A leucine on a short helical stretch of the target, a phage tail assembly protein from Pseudomonadota, lay at the centre of this site. Around it gathered framework and loop side chains of the binder, a 121-residue nanobody.

Target sequence: MTDKTPIAAAVSDALDPNTVTLDYPIQRGDQVINTVKLRKPNAGELRGIKLVDLLQMDVSAVAALLPRITEPTLTAADVNRLDPADLVAIGTLTAGFFLPKAQREFLTA

Starting nanobody: QVQLVESGGGLVQAGGSLRLSCAASGYTSSIINMGWFRQAPGKEREGVAAMNWGSGSTLYADSVKGRFTISRDKGKNTVYLQMDSLKPEDTATYYCAAKAPSGRYSLTLQWGQGTQVTVSS

Co-folded model of the target and the binder:
């Protein structure tokens, strides 16, 4: 039995607020991706993508952006195979990057 | 909106065992993950163990794998860390953490106040 930790599954990453735990992990040969870390995109990474489409969780826009901002890197094919619940979780957190801080945190103390 | 209270820390000799508990209260139905971190004086806080609250899947730091076990009692909203074969280098303040929603679009990590574990030689 090999004692290999999945790339996205480090303890700190699993608890990171910018990391989504997938309800339906992605299989990549011998690798299983259980968690996906998102980072805030820079302006260059948004080129060719309409922000309104990201805010509306358009699958094509999300699939174009996520390979640029995910660790481990999700391909467009990976994004297109995500369970819808996982896609919503990722898309929701992604949309949060484009909202003013006060608006994102309105409902927390 | 989730409050965490750790207990079970103390002084123990090398080779001994301790069991830490972390009771969650508040909006506990929204918890996504729970886990344990530790911080020794002068060192960065490091992850020890984590559990996906829905699936029960667990992760461990390499330094504790095989010696520590994270578990839960969902009915009590409590996560545990069983620490066996303790070593002096396990001496640290241990913190419980819970990942949960922060508003509609964000997640946050809530922390307990910590419990001291001291392992003497």
């Amino acid at each position: 039995m090999t004692d290999k930790t999945p790339i996205a599954a480090a303890v700190s990453d699993a608890l990171d607020p910018n990391t989504v735990t997938l309800d339906y992990p992605i299989q990549r040969g011998d690798q299983v991706i259980n968690t996906v870390k998102l980072r805030k995109p820079n302006a260059g990474e948004l080129r060719g993508i309409k922000l309104v489409d990201l805010l509306q969780m358009d699958v094509s826009a999300v699939a174009a952006l996520l390979p640029r901002i995910t660790e481990p890197t999700l391909t467009a094919a990976d994004v297109n195979r995500l369970d819808p619940a996982d896609l919503v979780a990722i898309g929701t957190l992604t949309a949060g990057f484009f909202l003013p801080k006060a608006q994102r945190e309105f409902l927390t103390a | 909106q989730v409050q965490l209270v750790e207990s079970g820390g103390g002084l123990v000799q090398a080779g001994g065992s301790l069991r830490l508990s972390c009771a969650a209260s508040g909006y506990t139905s929204s918890i996504i993950n729970m886990g344990w971190f530790r911080q020794a004086p002068g060192k960065e806080r490091e992850g020890v163990a984590a559990m996906n609250w829905g699936s029960g899947s667990t992760l461990y730091a390499d330094s504790v794998k095989g010696r520590f076990t994270i578990s839960r009692d969902k009915g009590k909203n409590t996560v545990y860390l069983q620490m066996d074969s303790l070593k002096p280098e396990d001496t640290a303040t241990y913190y419980c953490a819970a990942k949960a929603p922060s508003g509609r679009y964000s997640l946050t990590l809530q922390w307990g106040q910590g419990t001291q574990v001291t392992v003497s030689s």

All structures and effects on binding described here came from computation, and none was measured. Residues are numbered sequentially along each chain, not by an antibody scheme, and mutations always refer to the binder.

In the starting design, which was the first working design, the binder's Phe37, Ala50, Lys99 and Leu109 surrounded that leucine, target Leu15. The binder's third variable loop, CDR3, also reached the target helix spanning Thr92 to Phe97.

The first variant, with lysine in place of Tyr105 and valine in place of Leu109, was predicted to underperform the working design by far. Within CDR3, the tyrosine had lain against target Thr92, Ala95, Gly96 and Leu99, and the leucine against target Leu15. The variant could not be placed reliably, so a loss of nonpolar packing was only an inference.

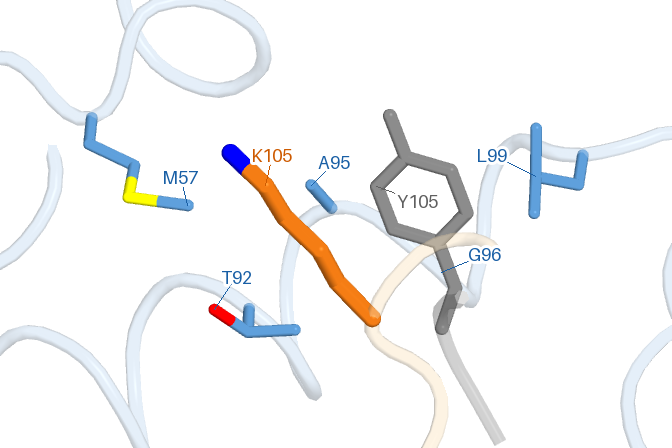
Lysine in place of Tyr105 near target Thr92, Ala95, Gly96 and Leu99, with the old side chain gray, the new one orange and target residues blue. Each close-up shows one of several predicted models, with close polar atoms joined by dashes; the discussion ignores those that don't recur across predictions.

Threonine in place of Lys99, with tryptophan in place of Leu107, brought a large loss of predicted affinity. The lysine had hydrogen-bonded to the backbone of target Ala14, Asp16 and Thr19, while the leucine had rested on target Pro17 and Leu93. No dependable pose emerged, but threonine was probably too short to reach those backbone groups.

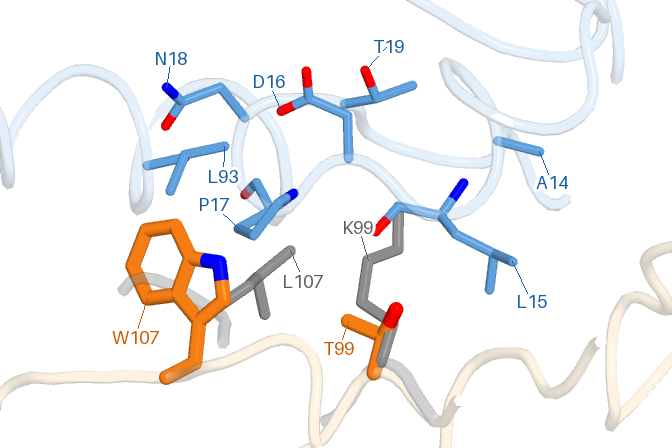
Threonine in place of Lys99 and tryptophan in place of Leu107, overlaid on the earlier pose near target Ala14 to Thr19 and Leu93.

With threonine in place of Tyr105 as its only mutation, the nanobody was expected to be a far inferior binder. Its position was uncertain, but the result isolated the tyrosine: a small, branched side chain presumably could not cover the helix surface as a broad ring had.

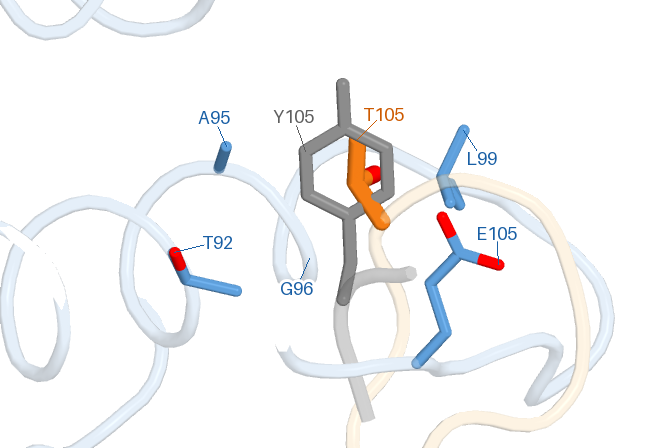
Threonine in place of Tyr105, beside target Thr92, Ala95, Gly96 and Leu99.

Given phenylalanine in place of Leu59, predicted binding dropped. This CDR2 leucine had touched target Ala9. The ring may have been too bulky there, although no trustworthy pose showed it.

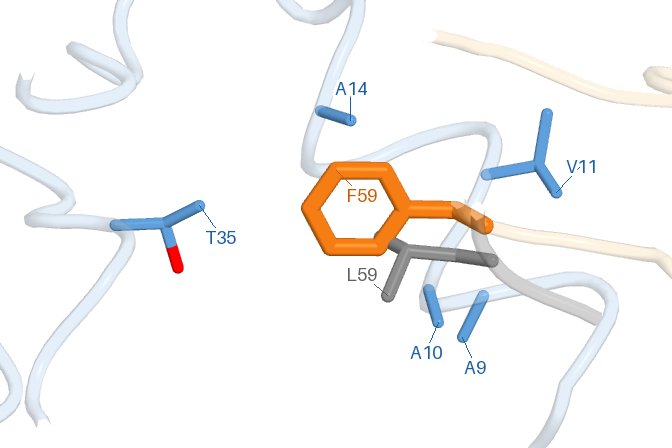
Phenylalanine in place of Leu59, near target Ala9, Ala10, Val11 and Ala14.

Carrying phenylalanine in place of Lys99, proline in place of Ser106 and isoleucine in place of Leu109, the nanobody was computed to bind far worse. The serine had only grazed the target, whereas the lysine and leucine had both met target Leu15. A phenylalanine side chain cannot donate the lysine's hydrogen bonds, but with combined mutations and no settled pose, the cause remained open.

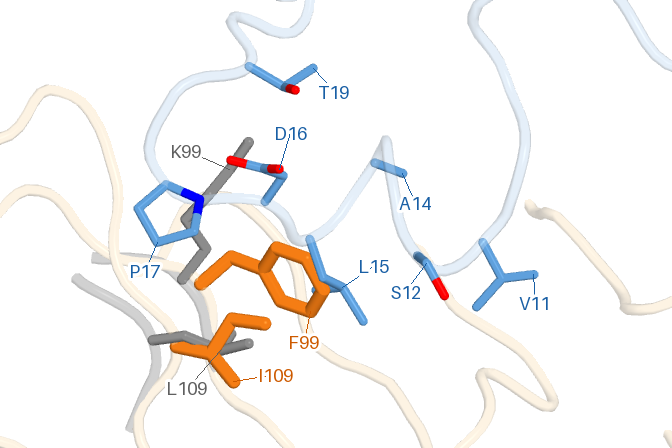
Phenylalanine in place of Lys99 and isoleucine in place of Leu109, overlaid on the earlier pose around target Ala14, Leu15 and Asp16.

Leucine in place of Pro101, with phenylalanine in place of Tyr105, was predicted to impair binding. The proline had made no lasting target contact, and the new arrangement was unresolved. Either a less rigid loop or the missing tyrosine hydroxyl could have been responsible.

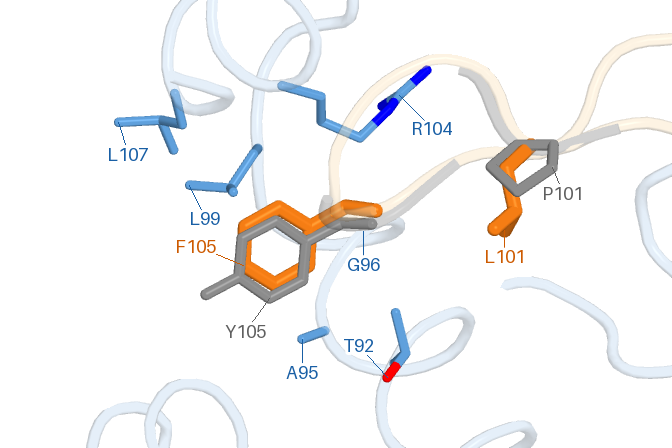
Leucine in place of Pro101 and phenylalanine in place of Tyr105, with target Thr92, Gly96, Leu99 and Arg104.

Lysine in place of Ser102 outperformed the working design in the prediction. Where the serine had merely brushed target Arg104, the lysine lay against target Glu105 and formed a salt bridge with it. Greater reach and a complementary charge likely explained the gain, and this variant became the working design.

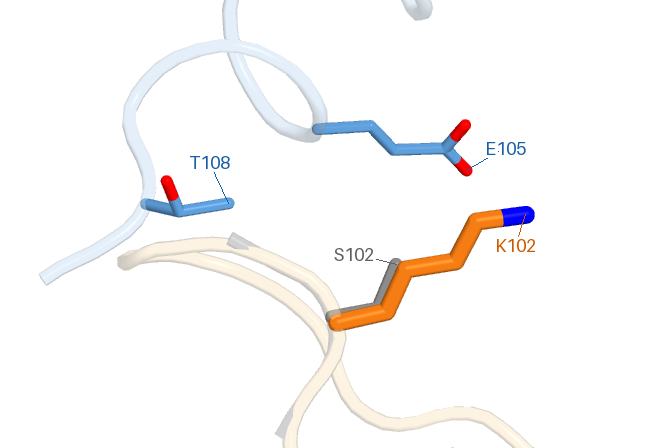
Lysine in place of Ser102, with target Glu105 and Thr108.

Threonine in place of Arg104, glycine in place of Ser106 and proline in place of Leu107 gave a large loss of predicted affinity. Of the old residues, only the leucine had packed firmly, on target Pro17 and Leu93. No reliable pose was found; flexible glycine and rigid proline may have reshaped CDR3.

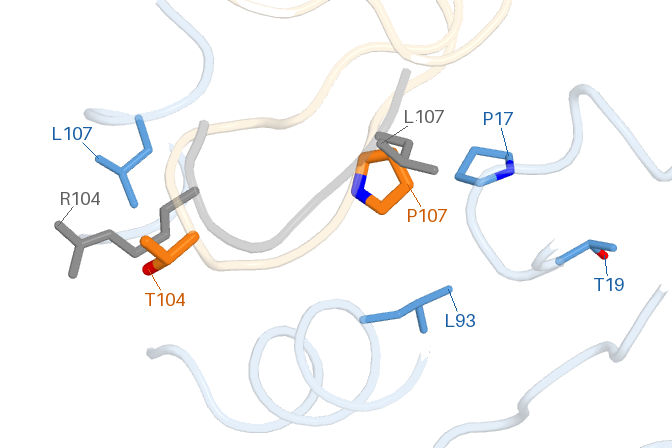
Threonine in place of binder Arg104 and proline in place of binder Leu107, near target Pro17, Thr19 and Leu93.

With glutamate in place of Tyr105 and phenylalanine in place of Leu107, the nanobody was modelled as a far inferior binder. Its placement was unclear, but exchanging the tyrosine ring for a charge beside a largely nonpolar patch was a plausible cost.

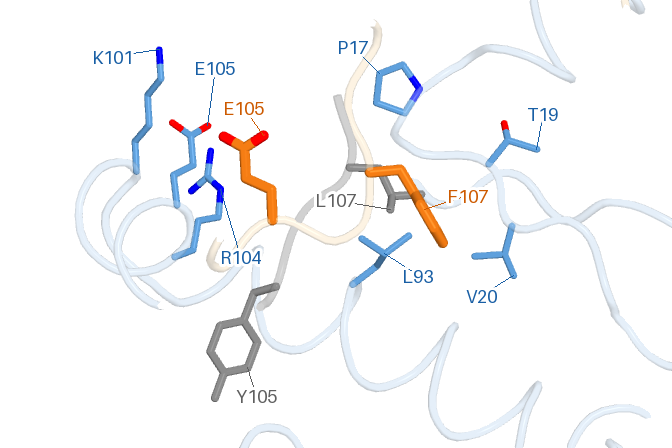
Glutamate in place of Tyr105 and phenylalanine in place of Leu107, overlaid on the earlier pose near target Pro17, Leu93 and Arg104.

Given glutamine in place of Asn52, leucine in place of Gly103 and phenylalanine in place of Arg104, predicted binding fell steeply. The original residues had only skimmed the target and the variant had no dependable pose, so contacts did not explain the result.

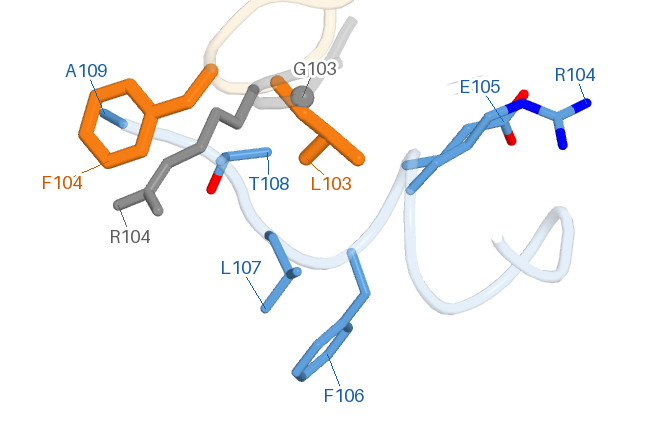
Leucine in place of Gly103 and phenylalanine in place of binder Arg104, overlaid on the earlier pose beside target Arg104 to Ala109.

Carrying phenylalanine in place of Ala50 and arginine in place of Ser106, the nanobody was computed to bind better. In CDR2, the alanine had reached only target Leu15, whereas the ring also covered target Val11 and Ala14. The arginine hydrogen-bonded to target Asn18 and the backbone of target Leu93, and lay along target Leu93, Phe97 and Arg104. Together these additions apparently outweighed the loss of the salt bridge from binder Lys102, and both mutations were carried forward.

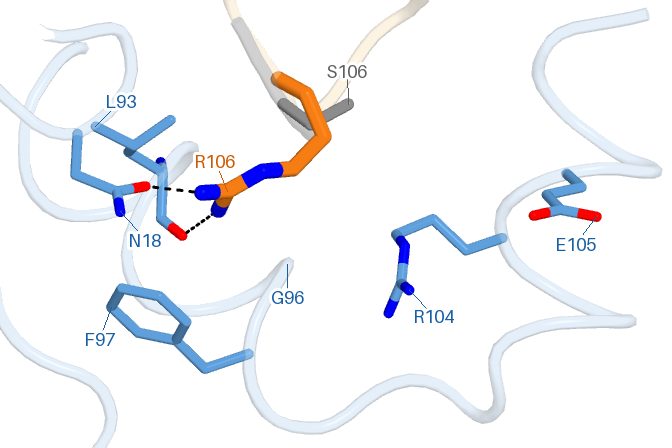
Arginine in place of Ser106, among target Asn18, Leu93, Phe97 and Arg104.

Isoleucine in place of Arg106 was predicted to underperform this new working design by a wide margin. The variant could not be positioned with confidence, but isoleucine lacks the arginine's length and side-chain hydrogen-bond donors, which suggested that these mattered.

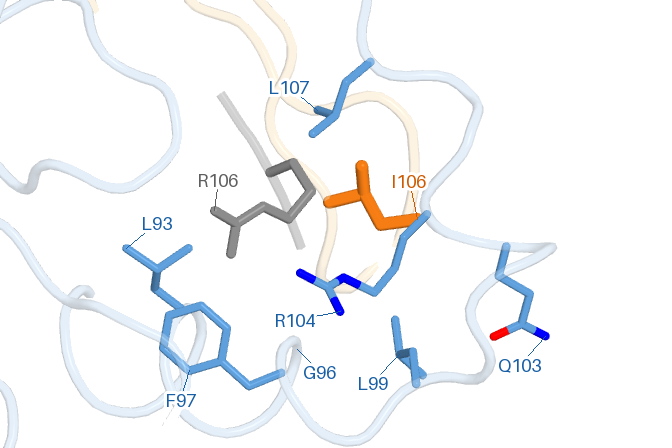
Isoleucine in place of Arg106, near target Leu93, Gly96, Phe97 and Arg104.

Glutamine in place of Leu109 caused a large loss of predicted affinity. The glutamine still met target Leu15, while binder Arg106 lost its packing against target Leu93. A polar amide was probably a poor partner for the target leucine, even though the contact survived.

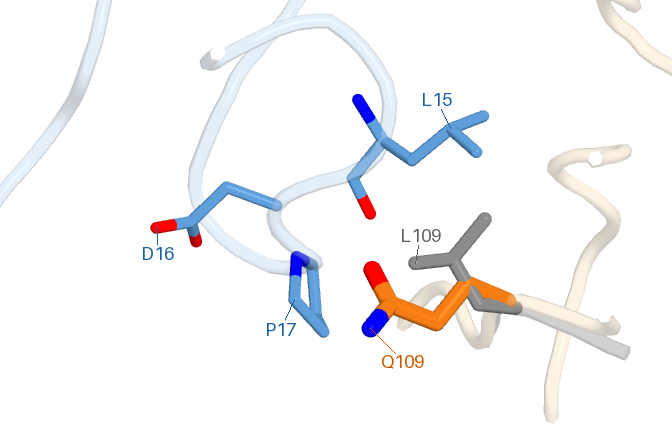
Glutamine in place of Leu109, beside target Leu15, Asp16 and Pro17.

With alanine in place of Phe50, phenylalanine in place of Tyr105 and serine in place of Arg106, the nanobody was expected to be an inferior binder. Phe105 kept the helix packing and made a backbone hydrogen bond with target Arg104, and binder Lys102 regained its salt bridge. That seemingly did not repay the loss of the arginine's hydrogen bonds and of the ring over target Val11 and Ala14.

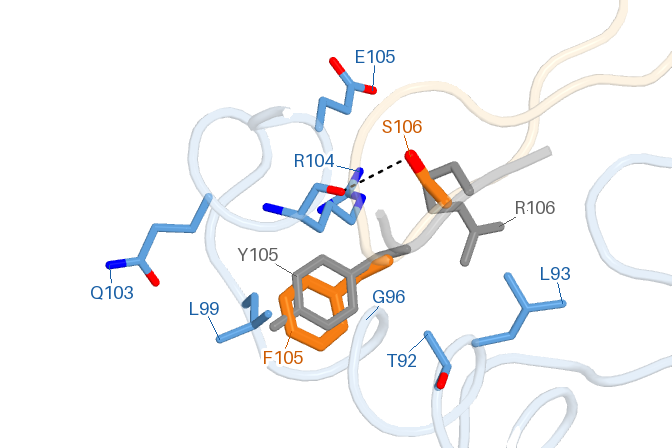
Phenylalanine in place of Tyr105 and serine in place of Arg106, with target Thr92, Leu93, Gly96 and Arg104.

Given valine in place of Ala98, aspartate in place of Gly103 and tryptophan in place of Leu107, predicted binding rose. The aspartate formed a salt bridge with target Arg104, and the tryptophan spread over target Pro17, Val20 and Leu93, where the leucine had by then touched only the proline. The valine made no lasting target contact, and binder Lys102 now sat near the like charge of target Arg104. All three mutations entered the working design, none separately credited. The same tryptophan had appeared in the second variant, hinting that replacing Lys99 had done the damage there.

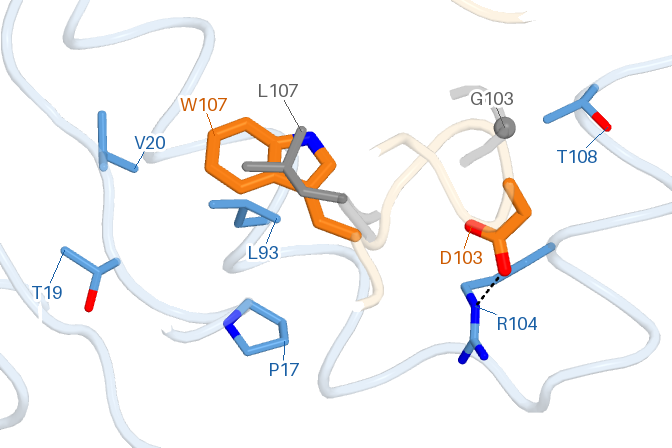
Aspartate in place of Gly103 and tryptophan in place of Leu107, with target Pro17, Val20, Leu93 and Arg104.

Carrying valine in place of Asn33 and leucine in place of Asn52, the nanobody was computed to bind far worse. These CDR1 and CDR2 asparagines had made only glancing contact in the working design, although Asn33 had hydrogen-bonded to target Thr21 at the start. Without a reliable pose, the loss went unexplained.

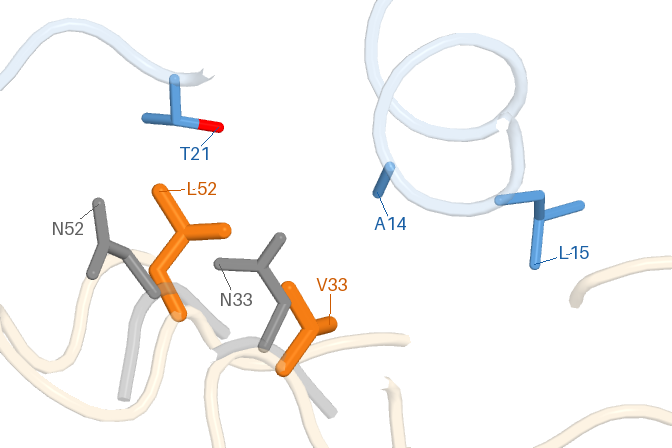
Valine in place of Asn33 and leucine in place of Asn52, near target Ala14, Leu15 and Thr21.

Leucine in place of Phe50, with tyrosine in place of Thr108, was predicted to impair binding greatly. The leucine no longer reached target Val11, and the tyrosine, like the threonine, only grazed target Pro17. Binder Asp103 also lost its salt bridge, and new hydrogen bonds to target Ser12 and Thr21 apparently did not compensate.

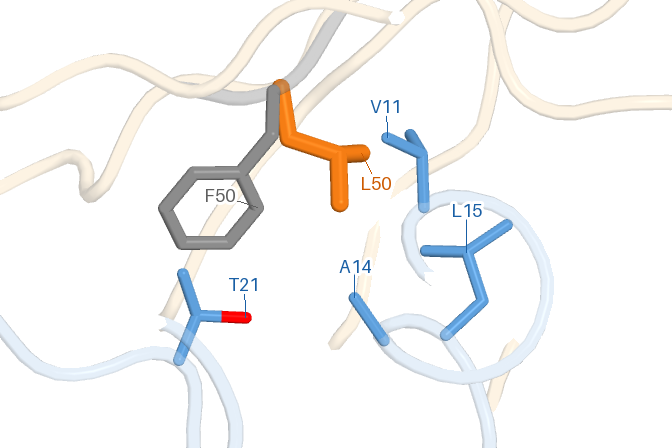
Leucine in place of Phe50, with the old binder overlaid on the new pose near target Val11, Ala14, Leu15 and Thr21.

Isoleucine in place of Leu59 roughly matched the working design in predicted binding. Both side chains rested on target Val11, as suited their similar size and chemistry, and the mutation was not kept.

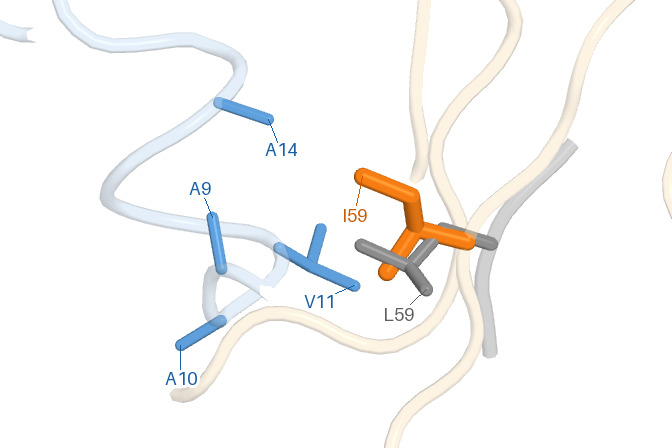
Isoleucine in place of Leu59, near target Ala9, Ala10, Val11 and Ala14.

The best design overall therefore carried Phe50, Val98, Lys102, Asp103, Arg106 and Trp107. It was predicted to bind far better than the start, with moderate confidence in its modelled interface.

Final nanobody: QVQLVESGGGLVQAGGSLRLSCAASGYTSSIINMGWFRQAPGKEREGVAFMNWGSGSTLYADSVKGRFTISRDKGKNTVYLQMDSLKPEDTATYYCAVKAPKDRYRWTLQWGQGTQVTVSS

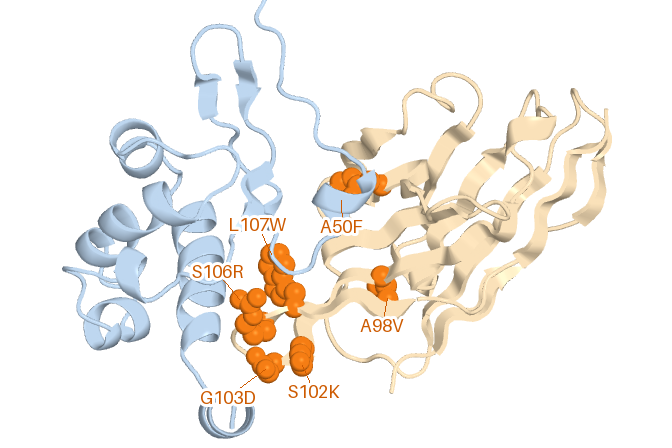
The whole final complex, with the target pale blue, the binder pale orange and side chains that differ from the start as orange spheres.

The predictions favored a nonpolar enclosure for target Leu15 and its neighbours, built from binder Phe37, Phe50 and Leu109, with leucine or isoleucine at 59 and Lys99 bonding to the target backbone. Along the binder's CDR3 they favored tyrosine at 105 against the target helix and arginine at 106 for reach and hydrogen bonding. Tryptophan at 107 and aspartate at 103, facing target Arg104, were supported only in combination with Val98. Lysine at 102 helped when it paired with target Glu105, but ended near the positive charges of target Lys101 and Arg104.

The predictions disfavored threonine at binder position 105, isoleucine at 106, glutamine at 109 and phenylalanine at 59. They also went against every combination that put a charge at 105 or replaced the binder's Lys99, Asn33 or Asn52.